The binder covers a surface of helices and neighbouring loops on a type II toxin-antitoxin system RelE/ParE family toxin from Synechococcus lacustris. The surface is rich in arginine, with aromatic and other hydrophobic side chains lying among the charges. The binder is an antibody Fv, and its residues are numbered sequentially along each chain. All structures and binding outcomes here come from computation, and only experiments could confirm them.

Target sequence: MIDFAFHPEAQNEFKFSIDIYEEYEKSLGHKFAVEVFRTVERILMYPDAWPFINSSIRRCLLRRFPYGIIYAYNKQKEEIIVLAVMHLHRDPKYWVYRV

Starting design: VH: DVQLQESGPSLVKPSQTLSLTCSVTGDISEYDEYSWIRKFPGNRLEYMGYVFGDGHTDYNPSLKSRISITRDTSKNQYYLDLNSVTTEDTATYYCANDDLGYWGQGTLVTVSA VL: DIVLTQSPATLSVTPGNSVSLSCRASQSVSKELHWYQQKSHESPRLLIKYASTLQSGIPSRFSGSGSGTDFTLSINSVETEDFGMYFCQQDFMYPSTFGGGTKLEIK

This is the structural model for those sequences.
Amino acid sequence: MIDFAFHPEAQNEFKFSIDIYEEYEKSLGHKFAVEVFRTVERILMYPDAWPFINSSIRRCLLRRFPYGIIYAYNKQKEEIIVLAVMHLHRDPKYWVYRV
Amino acid sequence: DVQLQESGPSLVKPSQTLSLTCSVTGDISEYDEYSWIRKFPGNRLEYMGYVFGDGHTDYNPSLKSRISITRDTSKNQYYLDLNSVTTEDTATYYCANDDLGYWGQGTLVTVSA
Amino acid sequence: DIVLTQSPATLSVTPGNSVSLSCRASQSVSKELHWYQQKSHESPRLLIKYASTLQSGIPSRFSGSGSGTDFTLSINSVETEDFGMYFCQQDFMYPSTFGGGTKLEIK
């Protein structure tokens, strides 16, 4: 059973993005949140299926939103940590210190 | 509530570009998602791709070199361009919204010399 | 791509009887499996999302079950309006794919 957690700063990004989408349209923030958790489910089911973006960190793209889930998978401990809920137009290096 | 209607030519020659328009009326949001789906003779359905409200697109890899999905928000129209068509692209083409909950009526496009 | 295999290809039924339609995925799609009905000369109609969530306006005689690779659409007491094609769709892995369909026809 793979354990899963958000890095605190990734959790803050997630909450902030929900609020932004909800400001644009009622219930859009909810749709975003649901899709984030469905993406985490894809990661948990197939943790090795998603491309590396560096030597140890992978990215799984959200469907229908221009975001990616940045995560680290520790296979020996069966642990996944979400390092960022990242808009695809951002510089990907801002989460490097979160490892 | 959203209503969708596809329009465009019903006949296209091989090697040409198939261009279709999805016209949308009703309660329109800039963050709506619009998909194109086609149904081949023999009832096989293929998901072609989508455009999201911010212009982000994603395409079926089998079509990626030939497909473009775009939008004009000032007209509430969504466009499918499929390049270099062959007779195997003959199908009924649908646009759809809201996770395929709302579909247009479909438009049959025949590719023939 | 994830292949969805629907069986049977054709199902003949007398109105009033109940039926089950199968959709099998080549690998797990969790619960991201959706069911559509398409009658002649009509657009597809969404019946069920996420394996079991009945959509608004769809009669309660329709139900869905399953998770992972094996999914079932059930119609309790088929009515004459139910005849047509039924498709399953997964959108768990990209690209989204559809099954080949089951034709439900009058016996």

In the starting model, heavy-chain E33, Y50, F52 and D99 gather around target R64, while heavy-chain Y31 rests on target Y21, Y24 and L28. Light-chain F92 lies across target E41, R42, M45 and Y46, and light-chain M93 meets target Y46 and W50. Each candidate is made from the working design, the best one so far, and is judged against it.

## Candidate 1: Acidic side-chain length

Heavy-chain D54E with light-chain E32D is predicted to bind better. Light-chain E32 forms salt bridges with target R38 and R42 but also sits near the like charge of target E41. The shorter aspartate keeps the R42 bridge and avoids that close approach. Heavy-chain position 54 loses its contact with target P66, while heavy-chain H56 gains one with target R64 and light-chain D91 pairs with target R63.

Reduced repulsion is a plausible explanation, although neither swap is tested alone. Both enter the working design.

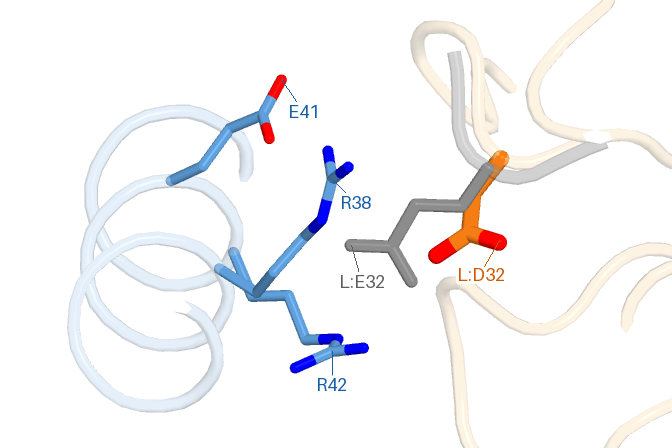
Light-chain E32D beside target R38, E41 and R42, with the old side chain in gray, the new one in orange and target residues in blue. In every panel, a dashed line is a polar contact in that particular model; some don't hold up in repeat predictions, and the text doesn't count them.

## Candidate 2: Position 31 on both chains

Combining heavy-chain Y31W and light-chain K31S gives a better predicted binder. In the working design, the tyrosine touches target Y24 and L28. The broader tryptophan lies against target E25 and L28, and its backbone hydrogen-bonds to target K31.

Light-chain position 31 has no lasting contact before or after, but removing a lysine could suit such a positively charged surface. Either swap may be responsible, and both are carried forward.

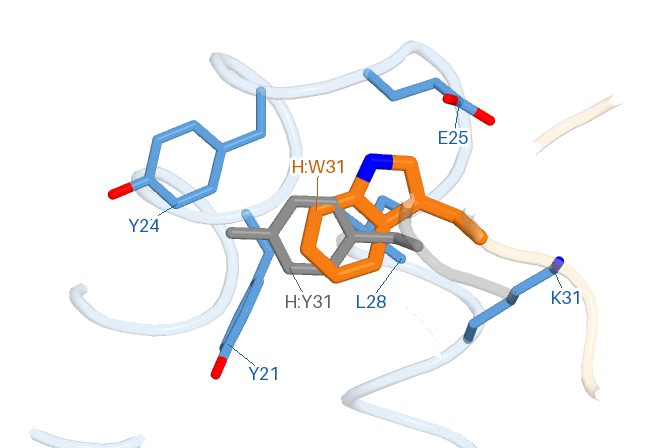
Heavy-chain Y31W among target Y21, Y24, E25, L28 and K31.

## Candidate 3: A pair of phenylalanines

Heavy-chain F52E plus light-chain F92Y is predicted to bind far worse. Heavy-chain F52 normally rests against target R64 and F65, and light-chain F92 covers target E41, R42, M45 and Y46. Both swaps bring polar groups into these packed sites, which may disturb them. The candidate cannot be placed reliably on the target, however, so its new contacts are unknown. Neither swap is kept.

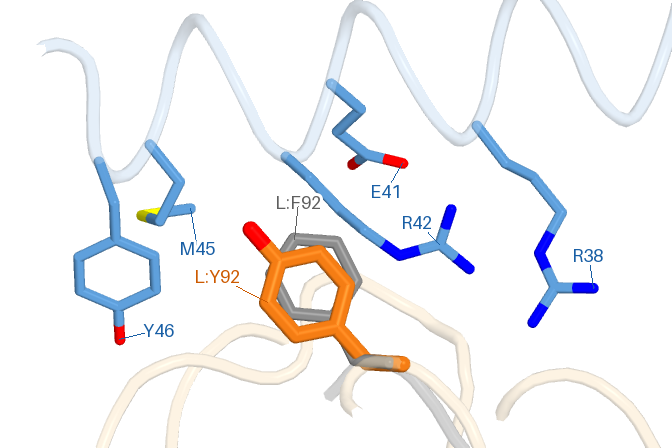
Light-chain F92Y laid onto the earlier design's pose, near target R38, E41, R42, M45 and Y46.

## Candidate 4: Charge in CDR-H3

Together, heavy-chain D98T and L100K are predicted to be neutral. The aspartate only grazes target R63, and the threonine only grazes target R64. Position 100 makes no consistent contact as leucine or lysine. Elsewhere, heavy-chain H56 reaches target P66, and light-chain Q27 loses a hydrogen bond to target Y46. The swapped positions seem too loosely engaged to matter much, and the working design stands.

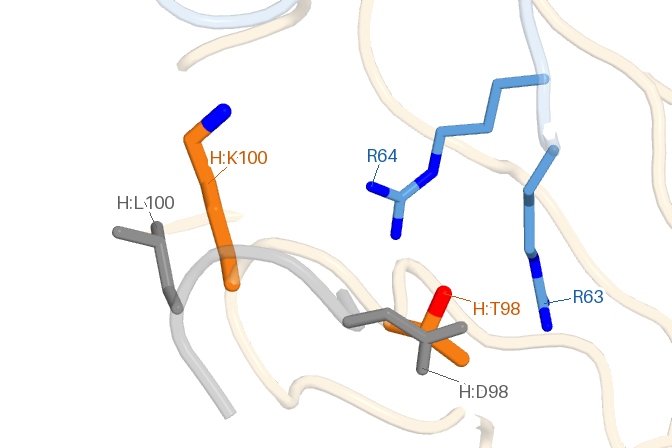
Heavy-chain D98T and L100K, shown with target R63 and R64.

## Candidate 5: CDR-H3 and CDR-L2

With heavy-chain D98S and light-chain Y50W, predicted binding is about the same. The tryptophan settles against target R38, which the tyrosine scarcely reaches. The serine gives up a marginal contact with target R63, and heavy-chain Y47 loses its hydrogen bond to that arginine. These changes may cancel, or each may be small. The swaps are set aside.

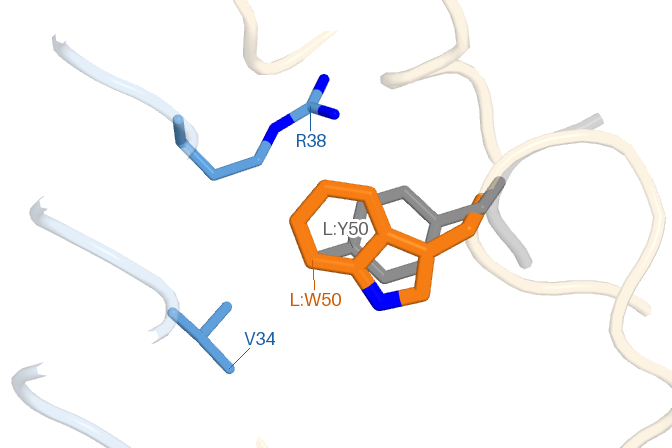
Light-chain Y50W next to target V34 and R38.

## Candidate 6: CDR-H1 and CDR-L1

The pairing of heavy-chain W31F and light-chain D32T is predicted to bind more weakly. Phenylalanine touches target Y24 and L28 but lacks the tryptophan's contact with target E25 and backbone hydrogen bond to target K31. That lysine also loses its salt bridges to heavy-chain D32 and D99.

Light-chain D32, which pairs with target R38 in the current working design, becomes an uncharged residue that merely brushes target E41. Lost charge pairing on both chains is a likely cost, and the candidate is dropped.

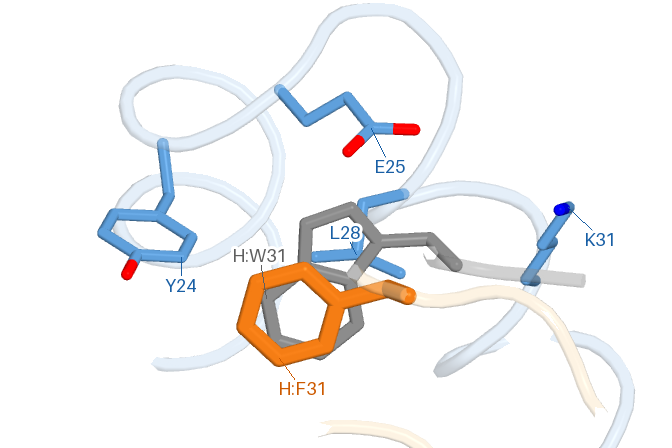
Heavy-chain W31F with target Y24, E25, L28 and K31.

## Candidate 7: Light-chain aromatics

Light-chain Y50R and F92V make a poorer predicted binder. The new arginine forms a salt bridge with target E41 but comes close to target R38, showing how an added charge can attract one neighbour and repel another.

Valine retains the backbone hydrogen bond and packing at target R42, yet lacks the phenylalanine's reach to target E41, M45 and Y46. Repulsion, reduced coverage or both could explain the result. The working design is unchanged.

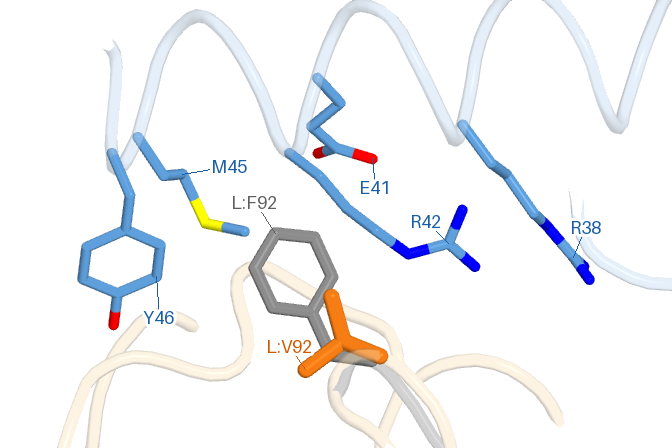
Light-chain F92V facing target R38, E41, R42, M45 and Y46.

## Candidate 8: Heavy-chain aspartates

Heavy-chain D32Y with D99E is predicted to bind about equally well. Both aspartates form salt bridges with target K31, and neither replacement does. The glutamate does preserve the bridge to target R64 and also lies against it. Meanwhile, light-chain D32 switches from target R38 to R42.

The bridges to target K31 therefore look replaceable, which cautions against blaming them alone for candidate 6. Neither swap is adopted.

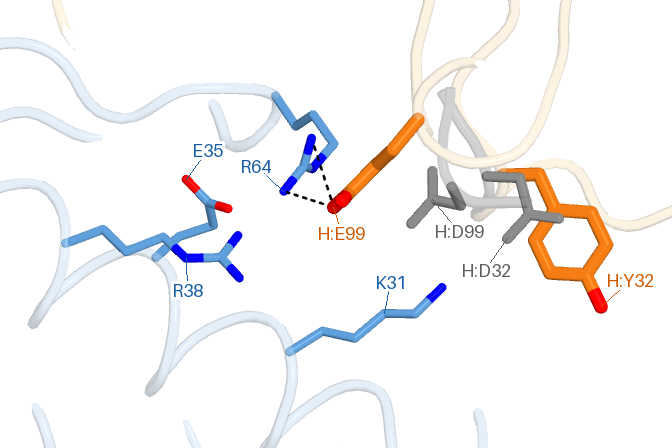
Heavy-chain D99E and D32Y near target K31, E35, R38 and R64, with the old binder laid onto the new pose.

## Candidate 9: An added hydroxyl

On its own, heavy-chain F52Y is predicted to be deleterious. Either ring contacts target R64 and F65, so the direct contacts do not explain the difference. Nearby, though, heavy-chain Y50 stops packing against target R64, and heavy-chain W31 loses its backbone hydrogen bond to target K31.

The hydroxyl may be hard to accommodate without nudging its neighbours. This single swap isolates a predicted preference for phenylalanine over tyrosine, and heavy-chain F52 stays.

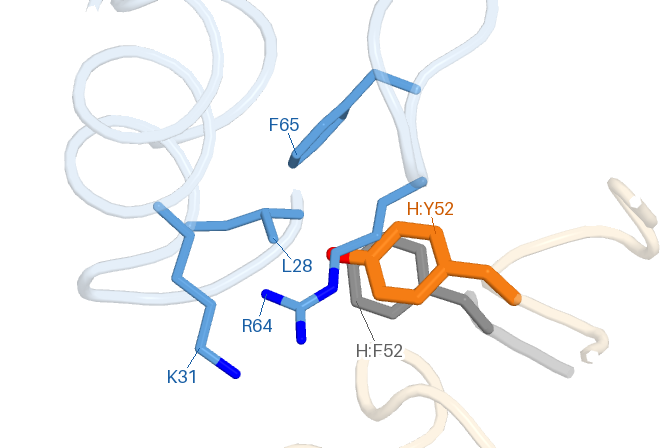
Heavy-chain F52Y amid target L28, K31, R64 and F65.

## Candidate 10: CDR-L1 and CDR-L3

A candidate carrying light-chain S28D and F92Y is predicted to bind far more weakly. The aspartate reproduces the serine's contact with target M45 and backbone hydrogen bond to target Y46. The tyrosine holds on to target R42 and Y46 but no longer covers E41 and M45. Light-chain Q27 also loses its hydrogen bond to target Y46.

Light-chain F92Y accompanies a large predicted loss both here and in candidate 3. That makes it the likelier cause, although the added charge cannot be cleared. Both swaps are discarded.

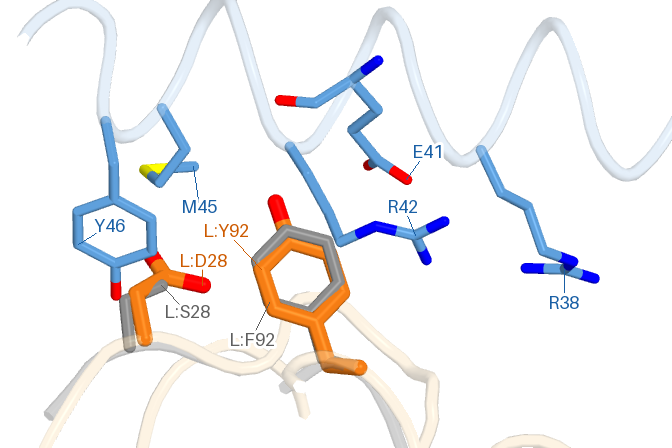
Light-chain F92Y and S28D alongside target R38, E41, R42, M45 and Y46.

## Candidate 11: CDR-H1 and CDR-H2

Heavy-chain S29Y combined with Y50K is predicted to be strongly deleterious. Heavy-chain Y50 lies against target R63 and R64 and hydrogen-bonds to the R64 backbone. Lysine offers only a hydrogen bond to the R63 backbone, and its positive charge probably sits poorly beside the arginines.

At heavy-chain position 29, a hydrogen bond to target E25 gives way to a glancing contact. The binder shifts, and heavy-chain E33 loses its salt bridge to target R63. The working design remains as it is.

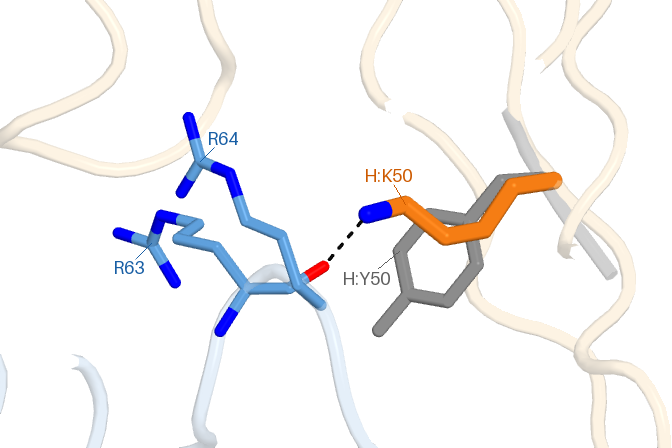
Heavy-chain Y50K at target R63 and R64, with the old binder superimposed on the new pose.

## Candidate 12: The rings of CDR-H2

Swapping in heavy-chain Y50W and F52K yields a poorer predicted binder. The tryptophan keeps none of the tyrosine's steady contacts with target R63 and R64, so an aromatic ring alone seems insufficient. The lysine touches target R64 and hydrogen-bonds to the backbone of target L62, but leaves target F65.

The pose moves, and heavy-chain W31 and D32 lose their bonds to target K31. The new polar contacts apparently fail to make up for the original fit, and the pair is rejected.

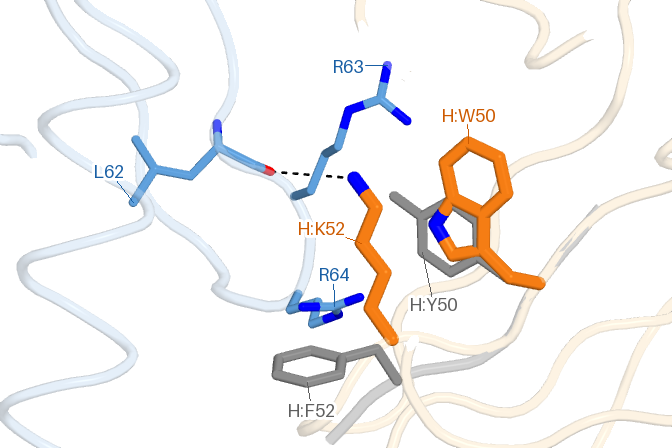
Heavy-chain F52K and Y50W by target L62, R63 and R64, with the old binder laid onto the new pose.

## Candidate 13: Leucine and glutamine

Heavy-chain F52L with light-chain S30Q is predicted to bind much worse. Leucine still meets target R64 and F65 and adds P66, but heavy-chain Y50 loses its hydrogen bond to the target R64 backbone. Glutamine trades the serine's hydrogen bond to target E41 for contact with target M45.

A branched side chain may support its neighbours less well than a flat ring, even while touching the same residues. The light-chain swap could also contribute, and neither is retained.

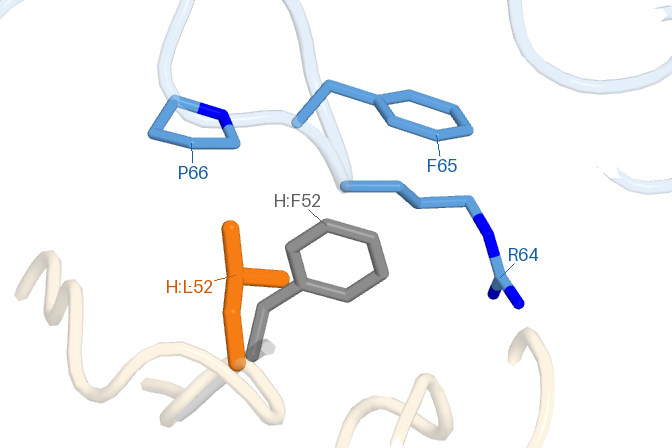
Heavy-chain F52L against target R64, F65 and P66, with the old binder overlaid on the new pose.

## Candidate 14: Hydrophobic exchanges

The combination of heavy-chain W31I and light-chain M93F is predicted to be neutral. Phenylalanine contacts target Y46 and W50, just as methionine does. Isoleucine loses the tryptophan's contacts, although heavy-chain E30 takes over backbone hydrogen bonding to target K31.

Either the tryptophan matters less than its contacts suggest, or the other changes compensate for it. The working design keeps its existing residues.

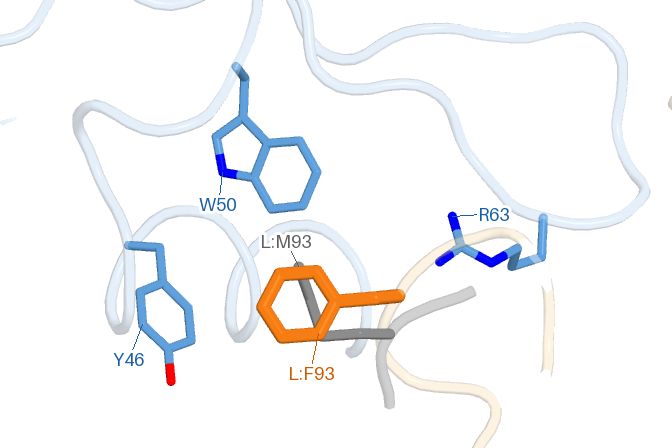
Light-chain M93F with target Y46, W50 and R63.

## Candidate 15: Smaller side chains

Heavy-chain Y50T and D98A together are predicted to be deleterious. Threonine makes none of the tyrosine's contacts with target R63 and R64, and heavy-chain E33 loses its bridge to R63. Position 98 remains marginal, while heavy-chain E54 picks up contacts with target Y21 and P66.

Since other swaps at heavy-chain position 98 appear in candidates predicted to be neutral, the missing tyrosine is the more probable cause. This pair is left behind.

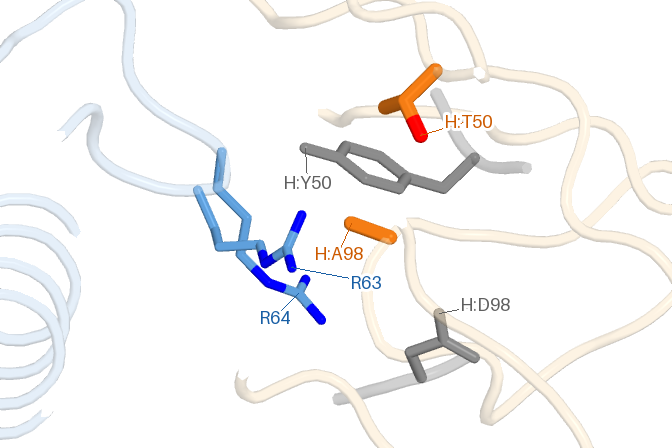
Heavy-chain Y50T and D98A near target R63 and R64.

## Candidate 16: Proline in CDR-L3

With light-chain Y94P alone, the antibody is predicted to bind more tightly. The tyrosine has no stable contact with the target, whereas proline sits against target W50. Light-chain D32 gains a salt bridge to target R42, light-chain Y50 hydrogen-bonds to target R38, and heavy-chain H56 reaches target P66. Heavy-chain W31 loses its backbone bond to target K31.

Proline rings often fit well against aromatic faces, and the restricted backbone may also steady the loop. The swap joins the working design.

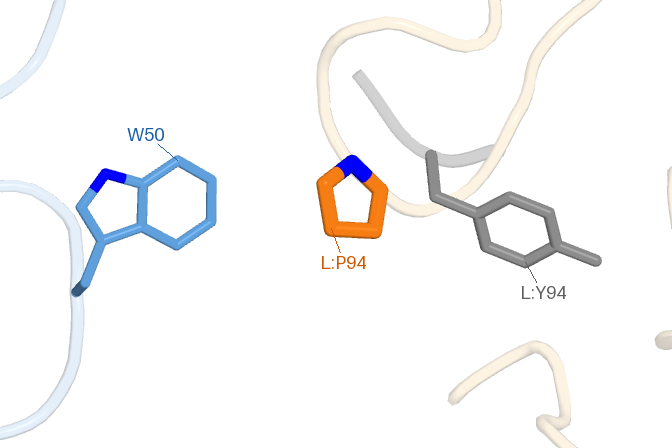
Light-chain Y94P beside target W50.

## The resulting design

Candidate 16 is the best design overall, carrying heavy-chain Y31W and D54E with light-chain K31S, E32D and Y94P. It is predicted to bind far better than the starting design, and its interface is modelled with confidence.

Final sequence: VH: DVQLQESGPSLVKPSQTLSLTCSVTGDISEWDEYSWIRKFPGNRLEYMGYVFGEGHTDYNPSLKSRISITRDTSKNQYYLDLNSVTTEDTATYYCANDDLGYWGQGTLVTVSA VL: DIVLTQSPATLSVTPGNSVSLSCRASQSVSSDLHWYQQKSHESPRLLIKYASTLQSGIPSRFSGSGSGTDFTLSINSVETEDFGMYFCQQDFMPPSTFGGGTKLEIK

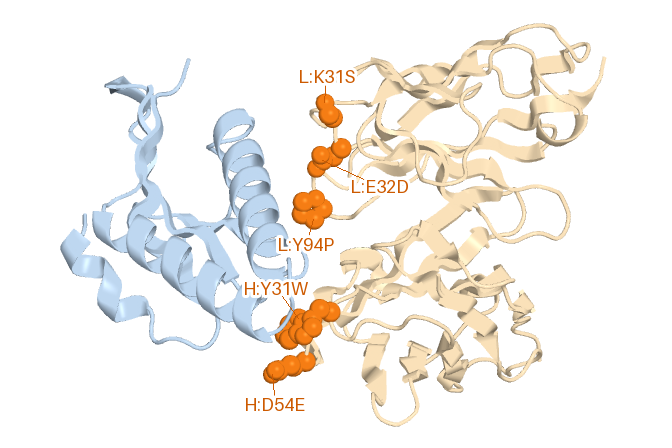
The whole final complex, with the target in pale blue, the binder in pale orange and side chains that differ from the start as orange spheres.

## What the target wants

At the target's R63–P66 loop, the predictions favor aromatic packing surrounded by acidic partners. Heavy-chain Y50 supplies a ring and a hydrogen bond, heavy-chain F52 supplies a plain phenyl ring, and heavy-chain E33 and D99 form salt bridges. On the light chain, they favor phenylalanine at 92 across target E41, R42, M45 and Y46, followed by a hydrophobic residue at 93 and proline at 94 against target W50. A short acid at light-chain 32 and serine at light-chain 30 appear to suit the mixed charges nearby, though that evidence comes from paired swaps. Heavy-chain positions 31, 98 and 100 seem more forgiving.

The predictions argue against adding a hydroxyl at heavy-chain 52, and probably at light-chain 92. They also suggest avoiding other replacements of those rings or of heavy-chain Y50, and keeping new positive charges from directly facing the target's arginines.